The target is an SCP2 domain-containing protein from Bacillaceae: MTEIGEIFQRIGGKLKADPSLTKGLAAVYQFQFHDDGSVFQLILNGENSRIEKKEAESPQCTLVMTKEDFIRMTEGNLNGTKAFMSGRLKIKGDMGLALKLQDLFASFRKAANG

The starting design is a minibinder of 86 residues: DRILRRLARFRRYVRSKLGPDVDPLFSDVRNATINVRRRVTRRTFDDFFAAAVALATHILRYASPSDPDGMIDELADIFDAVVASL

In silico complex, binder last:
């Protein structure tokens, strides 16, 4: 129940059910996982927000991390700043978008009860 | 200014452990903090991030294995306080 694909699929479903979870943010996040080199994109674009299991669009913010750390981040159990400062998490591109990601995941967690 | 005083205390602590080579790195963090708090732009954010990373990299490289987590924790807390103040 902790497969990355299932987590992304749940996020995609929540975005389809409630596009306002993005708070009007339009951005392309890319996640690159050390574990197996897999790539996922979280594409935020209002009602057209979606998940892609590939580099479908040019990302503005790329996060390079392990799958375990991603799972912890989605659960609210990873301090992103500490992970970034310690080198566990690499961020490429727009750092402001990276900071917004923790708030986005908090919003996705709250939506799970809806 | 509570954040700048916290940063100055942290600088003295890190300097006592790692020596004066940290001073330029802390100067960069201080200046970038002032700049991003004065005017939030893509450039001032990026400069603040870069300064914090450079200091973190130095700490990870030169701190003893027993102390790097404590210094990184404090740097992360200061970073979070700056972001919260914006």
């Amino acid at each position: 129940m902790t497969e990355i694909g299932e987590i992304f699929q749940r996020i995609g479903g929540k975005l389809k059910a409630d596009p306002s979870l993005t708070k009007g943010l339009a951005a392309v996040y890319q996640f690159q996982f050390h574990d197996d080199g897999s790539v996922f994109q979280l594409i935020l674009n209002g009602e057209n927000s979606r998940i892609e299991k590939k580099e479908a669009e040019s990302p503005q913010c790329t996060l390079v991390m392990t799958k375990e750390d991603f799972i912890r981040m989605t659960e609210g159990n990873l301090n992103g700043t500490k992970a970034f400062m310690s080198g566990r998490l690499k961020i490429k591109g727009d750092m402001g978008l990276a900071l917004k990601l923790q708030d986005l995941f908090a919003s996705f967690r709250k939506a799970a009860n809806g | 200014d509570r954040i700048l005083r916290r940063l100055a205390r942290f600088r003295r602590y890190v300097r006592s452990k790692l020596g004066p080579d940290v001073d330029p790195l802390f100067s960069d963090v201080r200046n970038a903090t002032i700049n991003v708090r004065r005017r939030v732009t893509r450039r001032t954010f990026d400069d603040f991030f870069a300064a914090a990373v450079a200091l973190a990299t130095h700490i990870l490289r030169y701190a003893s294995p027993s102390d790097p987590d404590g210094m990184i924790d404090e740097l992360a807390d200061i970073f979070d306080a700056v972001v919260a103040s914006l």

The site is largely hydrophobic. Target helices supply Thr81, Lys82, Phe84, Met85, Met95, Gly96 and Leu99, a strand supplies Ile91, and Gly93 and Asp94 lie in a loop. The binder meets this surface with helices 3 and 4. All structures and binding outcomes here come from computation, and none has been measured.

## Mutant 1: positions 52 and 60

Engineered into the starting design, p.Ala52Phe and p.Leu60Asp tighten predicted binding. On binder helix 3, Ala52 only grazes target Met85, whereas Phe52 packs against it. Asp60 gives up the contact Leu60 makes with target Ser86, and binder Phe79 gains one with target Phe84. An aromatic ring suits methionine, but neither change is tested alone. This mutant becomes the reference, the design on which the next changes are built and judged.

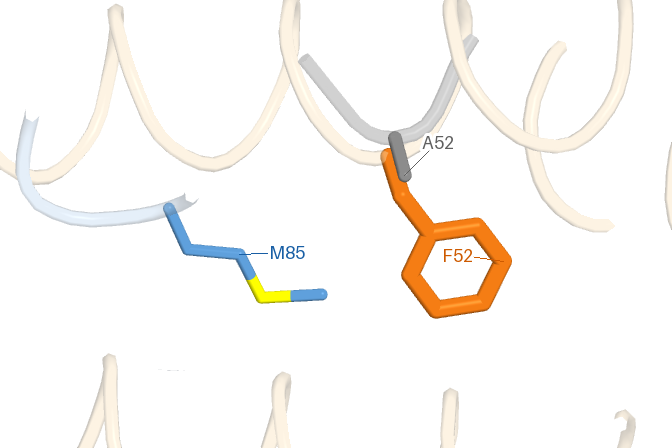
The p.Ala52Phe change beside target Met85, with the old side chain gray, the new one orange and the target blue. The close-ups each come from a single predicted structure, whose polar contacts are dashed; the discussion ignores those that don't recur across predictions.

## Mutant 2: positions 49 and 79

Flagging p.Phe49Trp with p.Phe79Val: predicted to bind more loosely than the reference. Binder Phe49, on helix 3, rests on target Phe84 and Met95, while Phe79, on helix 4, covers target Thr81, Phe84, Met85 and Leu99. The mutant has no reliable pose, so crowding at 49 and a cavity at 79 are only possibilities. The reference stays.

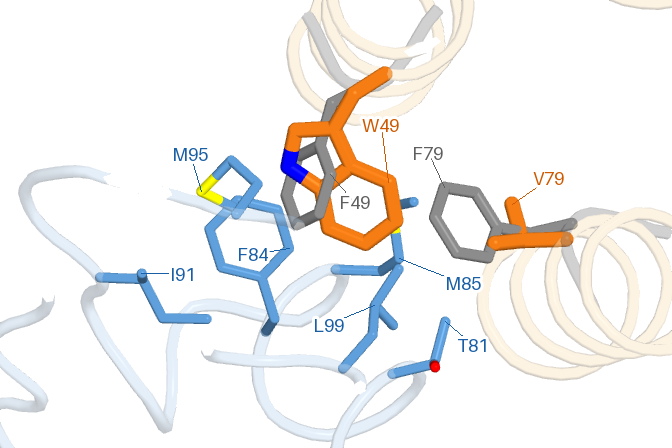
The p.Phe49Trp and p.Phe79Val changes among target Thr81, Phe84, Met85, Ile91, Met95 and Leu99.

## Mutant 3: position 45

Modelling p.Phe45Tyr against the target gives a probable impairment. Phe45, on binder helix 3, touches target Met95, Gly96 and Leu99, and tyrosine keeps only Leu99. Its hydroxyl may be poorly accommodated on this nonpolar patch. The change is dropped.

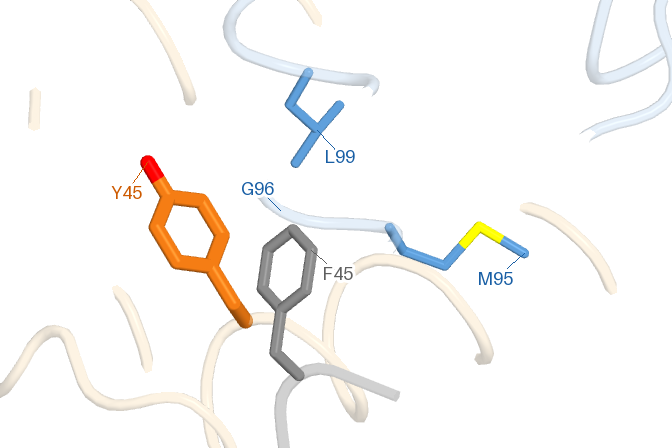
The p.Phe45Tyr change with target Met95, Gly96 and Leu99.

## Mutant 4: position 76

Per the model, p.Ala76Tyr severely impairs recognition of the target. Ala76, on binder helix 4, sits against target Thr81 and Lys82, and the tyrosine mutant cannot be placed with confidence. A space that suits a methyl group is probably too tight for a ring. Alanine stays.

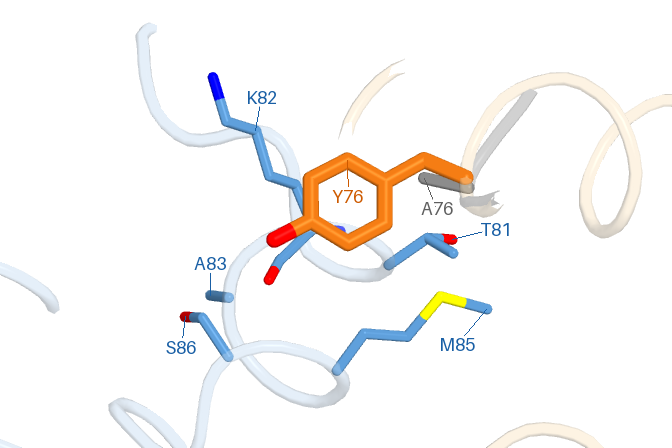
The p.Ala76Tyr mutant laid onto the reference pose, near target Thr81, Lys82 and Met85.

## Mutant 5: position 52

The p.Phe52Val mutant shows greatly reduced predicted binding. It removes the binder ring lying on target Met85, and no dependable pose emerges. Valine is probably too short to replace that packing, and its branched shape is less suited to a helix. Phe52 is kept.

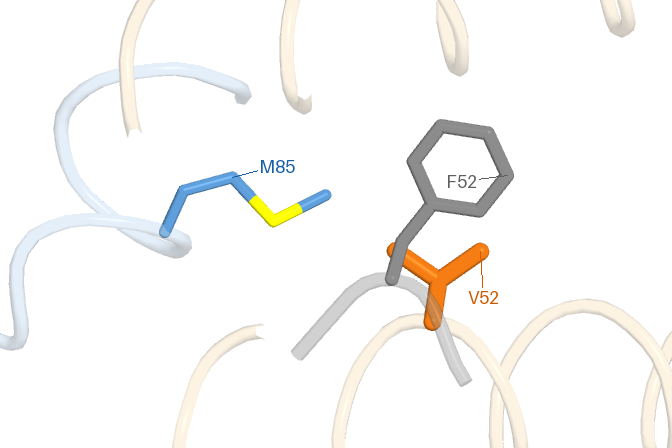
The p.Phe52Val change next to target Met85.

## Mutant 6: position 60

The binder bearing p.Asp60Ser is expected to stick to the target about as well as the reference. Asp60 has no persistent target contact, and serine merely brushes target Met85. The negative charge therefore seems dispensable. The reference retains Asp60.

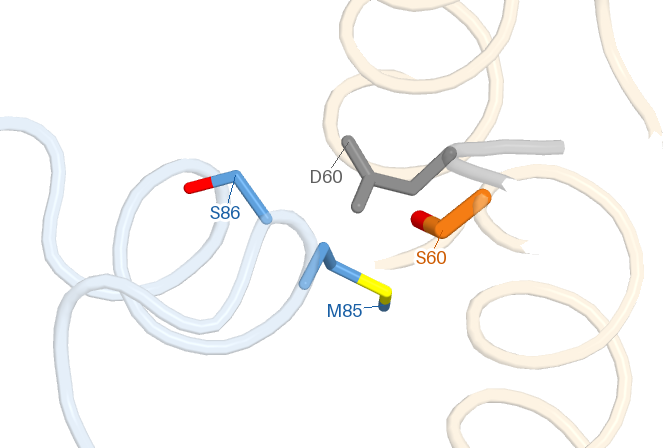
The p.Asp60Ser change with target Met85 and Ser86.

## Mutant 7: positions 73 and 80

Engineered into the reference, p.Asp73Tyr and p.Asp80Ser sharply loosen predicted binding. On binder helix 4, Asp73 forms a salt bridge with target Lys82, and Asp80 hydrogen-bonds to target Thr81. The mutant's placement is uncertain. Removing both carboxylates plausibly costs these polar links, though their shares cannot be separated here. Neither change is kept.

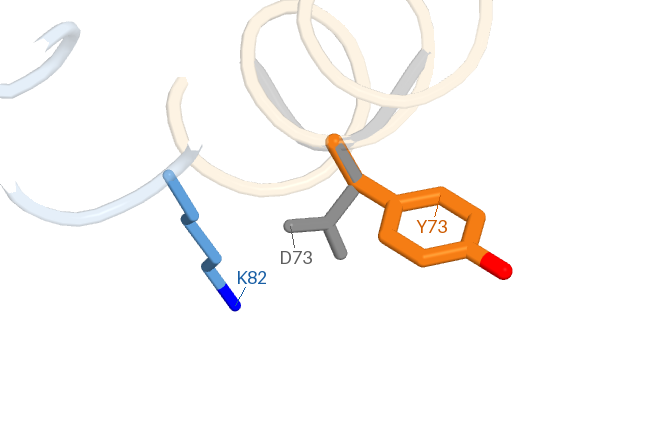
The p.Asp73Tyr change beside target Lys82, with the mutant laid onto the reference pose.

## Mutant 8: positions 75 and 79

Flagging p.Leu75Phe with p.Phe79Val: computed binding is far looser than for the reference. Leu75, on binder helix 4, joins Phe79 against target Met85, and the double mutant yields no trustworthy pose. Both mutants carrying Val79 lose ground, which suggests the ring matters there, although neither isolates it. The reference stands.

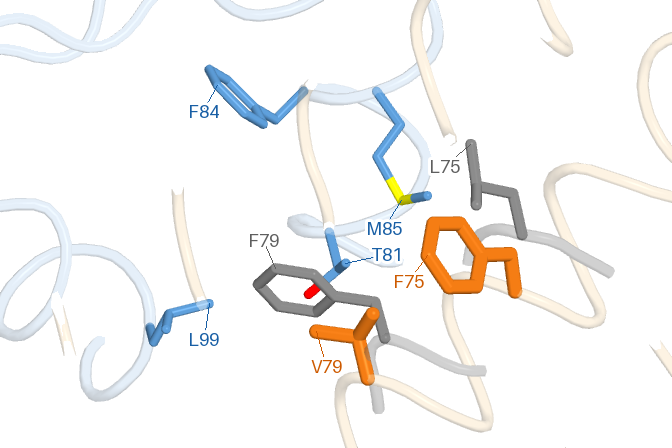
The p.Leu75Phe and p.Phe79Val changes with target Thr81, Phe84, Met85 and Leu99.

## Mutant 9: positions 73 and 75

For p.Asp73Tyr with p.Leu75Met, the predicted effect on binding is an impairment. Binder Met75 meets target Met85 as leucine does. Tyr73 still lies against target Lys82 but cannot form the salt bridge. The lost charge pair is the likelier cause, though the methionine may contribute. Both changes are dropped.

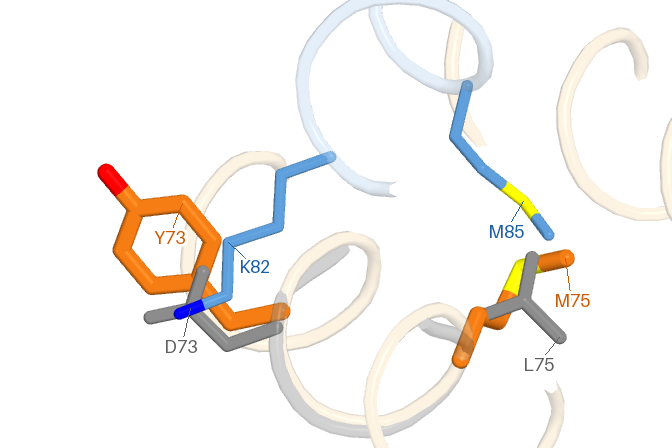
The p.Asp73Tyr and p.Leu75Met changes beside target Lys82 and Met85.

## Mutant 10: position 80

Per the model, p.Asp80Tyr strongly impairs recognition of the target. Binder Asp80 both packs against and hydrogen-bonds to target Thr81, and with tyrosine the binding geometry is unresolved. A bulky ring probably cannot reproduce that short polar link. Asp80 stays.

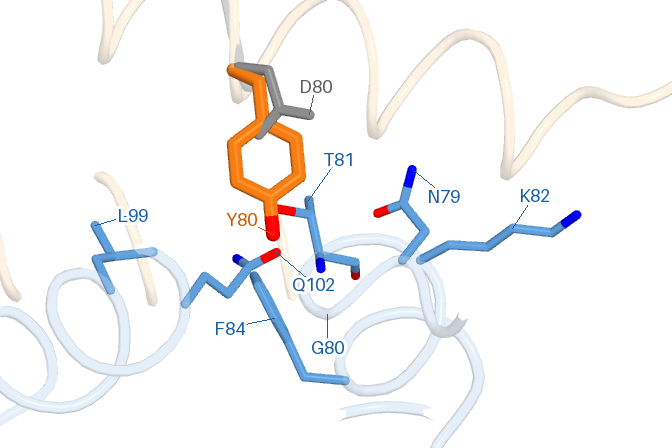
The p.Asp80Tyr mutant laid onto the reference pose, near target residues including Thr81, Lys82, Leu99 and Gln102.

## Mutant 11: position 45

The p.Phe45Leu mutant shows greatly improved predicted binding. Where Phe45 reaches target Met95, Gly96 and Leu99, leucine touches only Met95, and binder Phe79 also loses target Phe84. These contacts do not explain the gain. Possibly a smaller aliphatic side chain lets helix 3 settle more comfortably. This mutant becomes the reference.

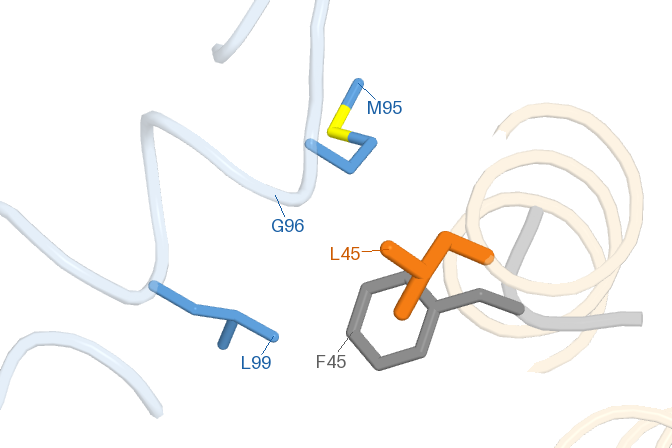
The p.Phe45Leu change with target Met95, Gly96 and Leu99.

## Mutant 12: positions 45 and 52

The binder bearing p.Leu45Ile and p.Phe52Tyr is predicted to hold the target about as well as the reference. Ile45 keeps target Met95 and adds Gly96 and Leu99, while Tyr52 maintains the packing against target Met85. Each change preserves its side-chain class, aliphatic or aromatic, and the pair seems tolerated, although opposing effects could cancel. The reference keeps Leu45 and Phe52.

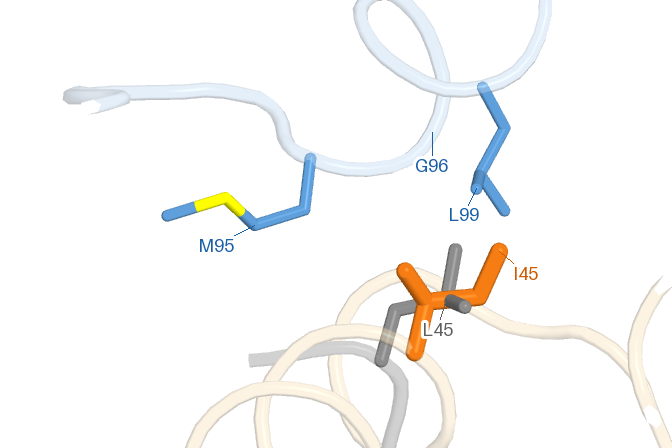
The p.Leu45Ile change with target Met95, Gly96 and Leu99.

## Mutant 13: position 76

Modelling p.Ala76Tyr, now alongside Leu45, gives a large probable impairment. Tyrosine retains alanine's contacts with target Thr81 and Lys82 and adds Met85. Touching more of the target need not mean fitting it better, and the ring may force helix 4 out of its preferred seat. Ala76 remains.

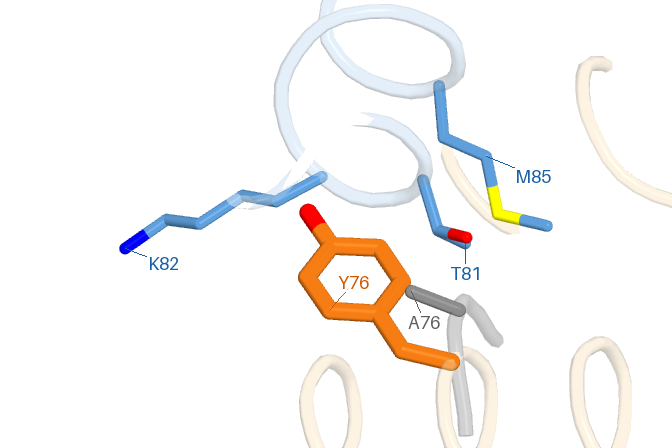
The p.Ala76Tyr change among target Thr81, Lys82 and Met85.

## Mutant 14: position 53

Flagging p.Val53Gly: predicted to bind more tightly than the reference. Val53, on binder helix 3, presses on target Phe84, which glycine scarcely reaches. Glycine usually destabilizes a helix, and reduced contact does not itself explain a gain. Relief of crowding around the target ring is one possibility. This mutant becomes the reference.

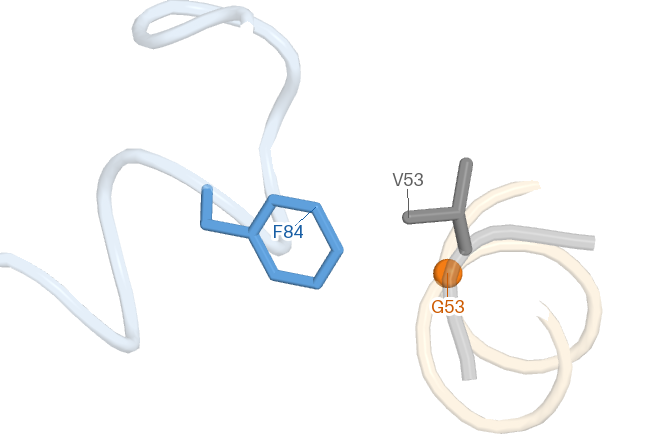
The p.Val53Gly change beside target Phe84.

## Mutant 15: position 49

For p.Phe49Ile, the computed effect on binding is a severe impairment. Isoleucine touches target Phe84, Met95 and Leu99, as phenylalanine does. However, binder Leu45 loses target Met95, and Val83, on binder helix 4, loses target Leu99. The broad ring may set the packing that lets these neighbours engage. Phe49 is kept.

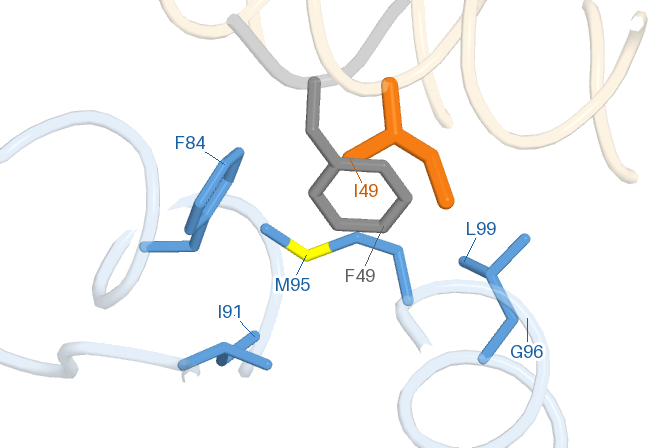
The p.Phe49Ile change among target Phe84, Ile91, Met95, Gly96 and Leu99.

## Mutant 16: position 52

Per the model, p.Phe52Leu probably impairs recognition of the target. Leucine still reaches target Met85, but binder Asp73 loses its packing against target Lys82. Together with the valine result, this suggests that a flat aromatic face covers the methionine better than a smaller aliphatic group. The reference is unchanged.

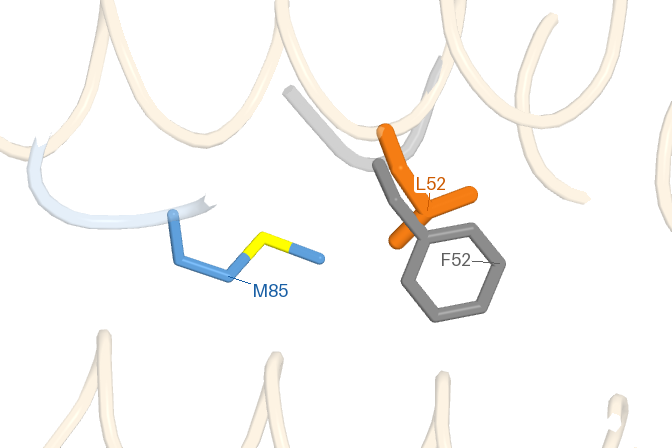
The p.Phe52Leu change next to target Met85.

## Mutant 17: positions 45 and 79

The mutant combining p.Leu45Phe and p.Phe79Tyr shows greatly reduced predicted binding. In the reference, Leu45 contacts target Met95 and Phe79 contacts target Thr81 and Met85. The mutant gives no convincing pose to compare. Restoring Phe45 reverses a large gain and could account for the loss, so the effect of the hydroxyl at 79 is unknown. Both changes are dropped.

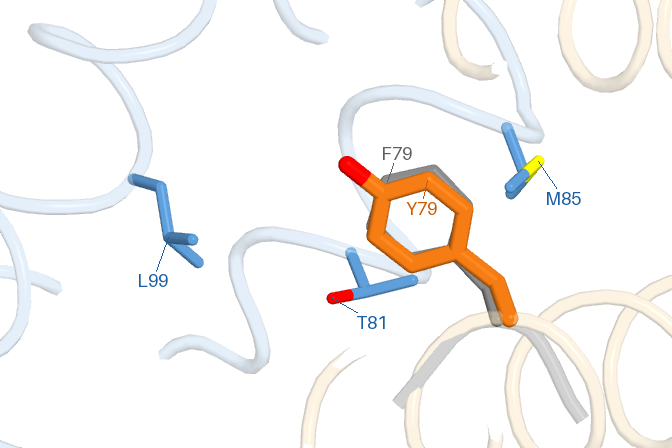
The p.Phe79Tyr change with target Thr81, Met85 and Leu99.

## Mutant 18: position 80

The binder bearing p.Asp80Thr is expected to stick to the target less well than the reference. Threonine loses the hydrogen bond to target Thr81 and only skims that residue. Packing also lapses between binder Asp73 and target Lys82, and between binder Ala76 and target Thr81. Asp80 may thus anchor this stretch of helix 4, and it is retained.

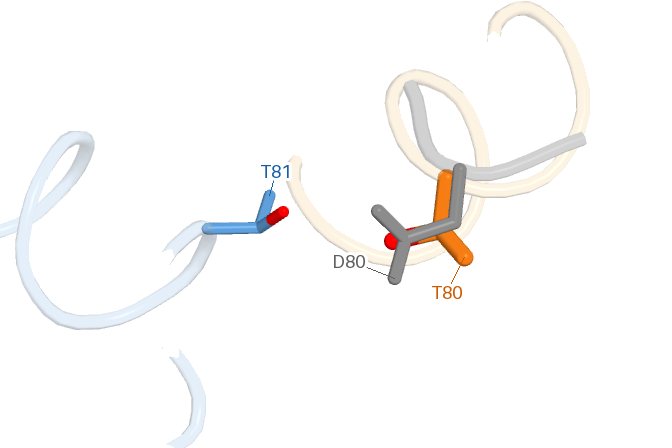
The p.Asp80Thr change beside target Thr81.

## Mutant 19: positions 49 and 53

Engineered into the reference, p.Phe49Met and p.Gly53Phe loosen predicted binding. Binder Met49 keeps the contacts with target Phe84, Met95 and Leu99. Phe53 packs against target Phe84 and Met85, where glycine hardly makes contact. Losing the ring at 49 or crowding at 53 could be responsible, and the contacts do not decide between them. Neither change is kept.

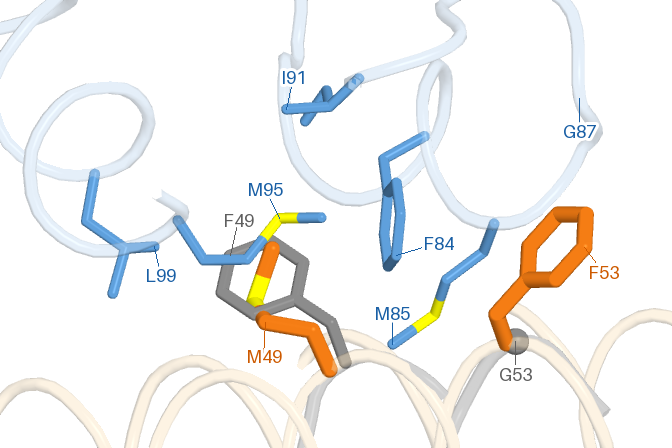
The p.Phe49Met and p.Gly53Phe changes among target Phe84, Met85, Met95 and Leu99.

## The resulting design

The best design overall is mutant 14, which carries p.Phe45Leu, p.Ala52Phe, p.Val53Gly and p.Leu60Asp. Its predicted binding is far better than that of the starting design, and its interface is modelled with confidence.

Its sequence is: DRILRRLARFRRYVRSKLGPDVDPLFSDVRNATINVRRRVTRRTLDDFFAAFGALATHIDRYASPSDPDGMIDELADIFDAVVASL

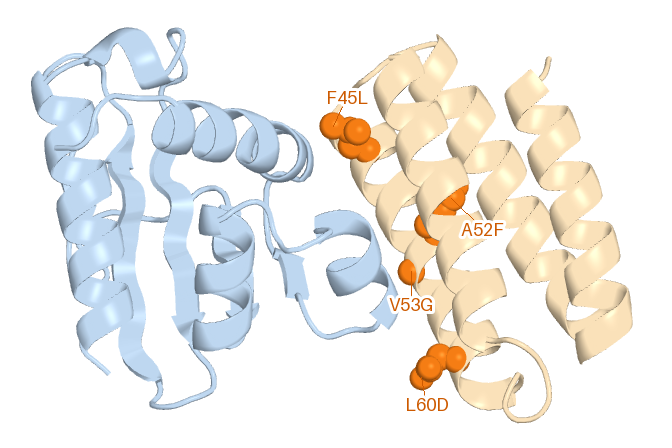
The whole final complex, with the target pale blue, the binder pale orange and side chains that differ from the start as orange spheres.

## What this target wants

The predictions favor hydrophobic cover over target Phe84, Met85, Met95 and Leu99. On binder helix 3, that means phenylalanine at 49, an aromatic ring at 52 and an aliphatic side chain at 45, where leucine does far better than phenylalanine. Glycine is preferred to valine at 53, and position 60 accepts aspartate or serine alike.

On binder helix 4, the favored arrangement has Asp73 paired with target Lys82, Asp80 hydrogen-bonded to target Thr81, and a small Ala76 between them. Binder Leu75 and Phe79 help cover target Met85, although the evidence for positions 73, 75 and 79 comes only from paired changes. Binder Arg42, Ala56 and Val83 touch target Asp94, Met85 and Leu99, respectively, and remain untested.

The predictions argue against aromatic rings at 45, tyrosine at 76, smaller aliphatic replacements for the rings at 49 and 52, and giving up the aspartates at 73 and 80. They favor side chains sized to their space, since extra contact alone does not reliably improve modelled binding.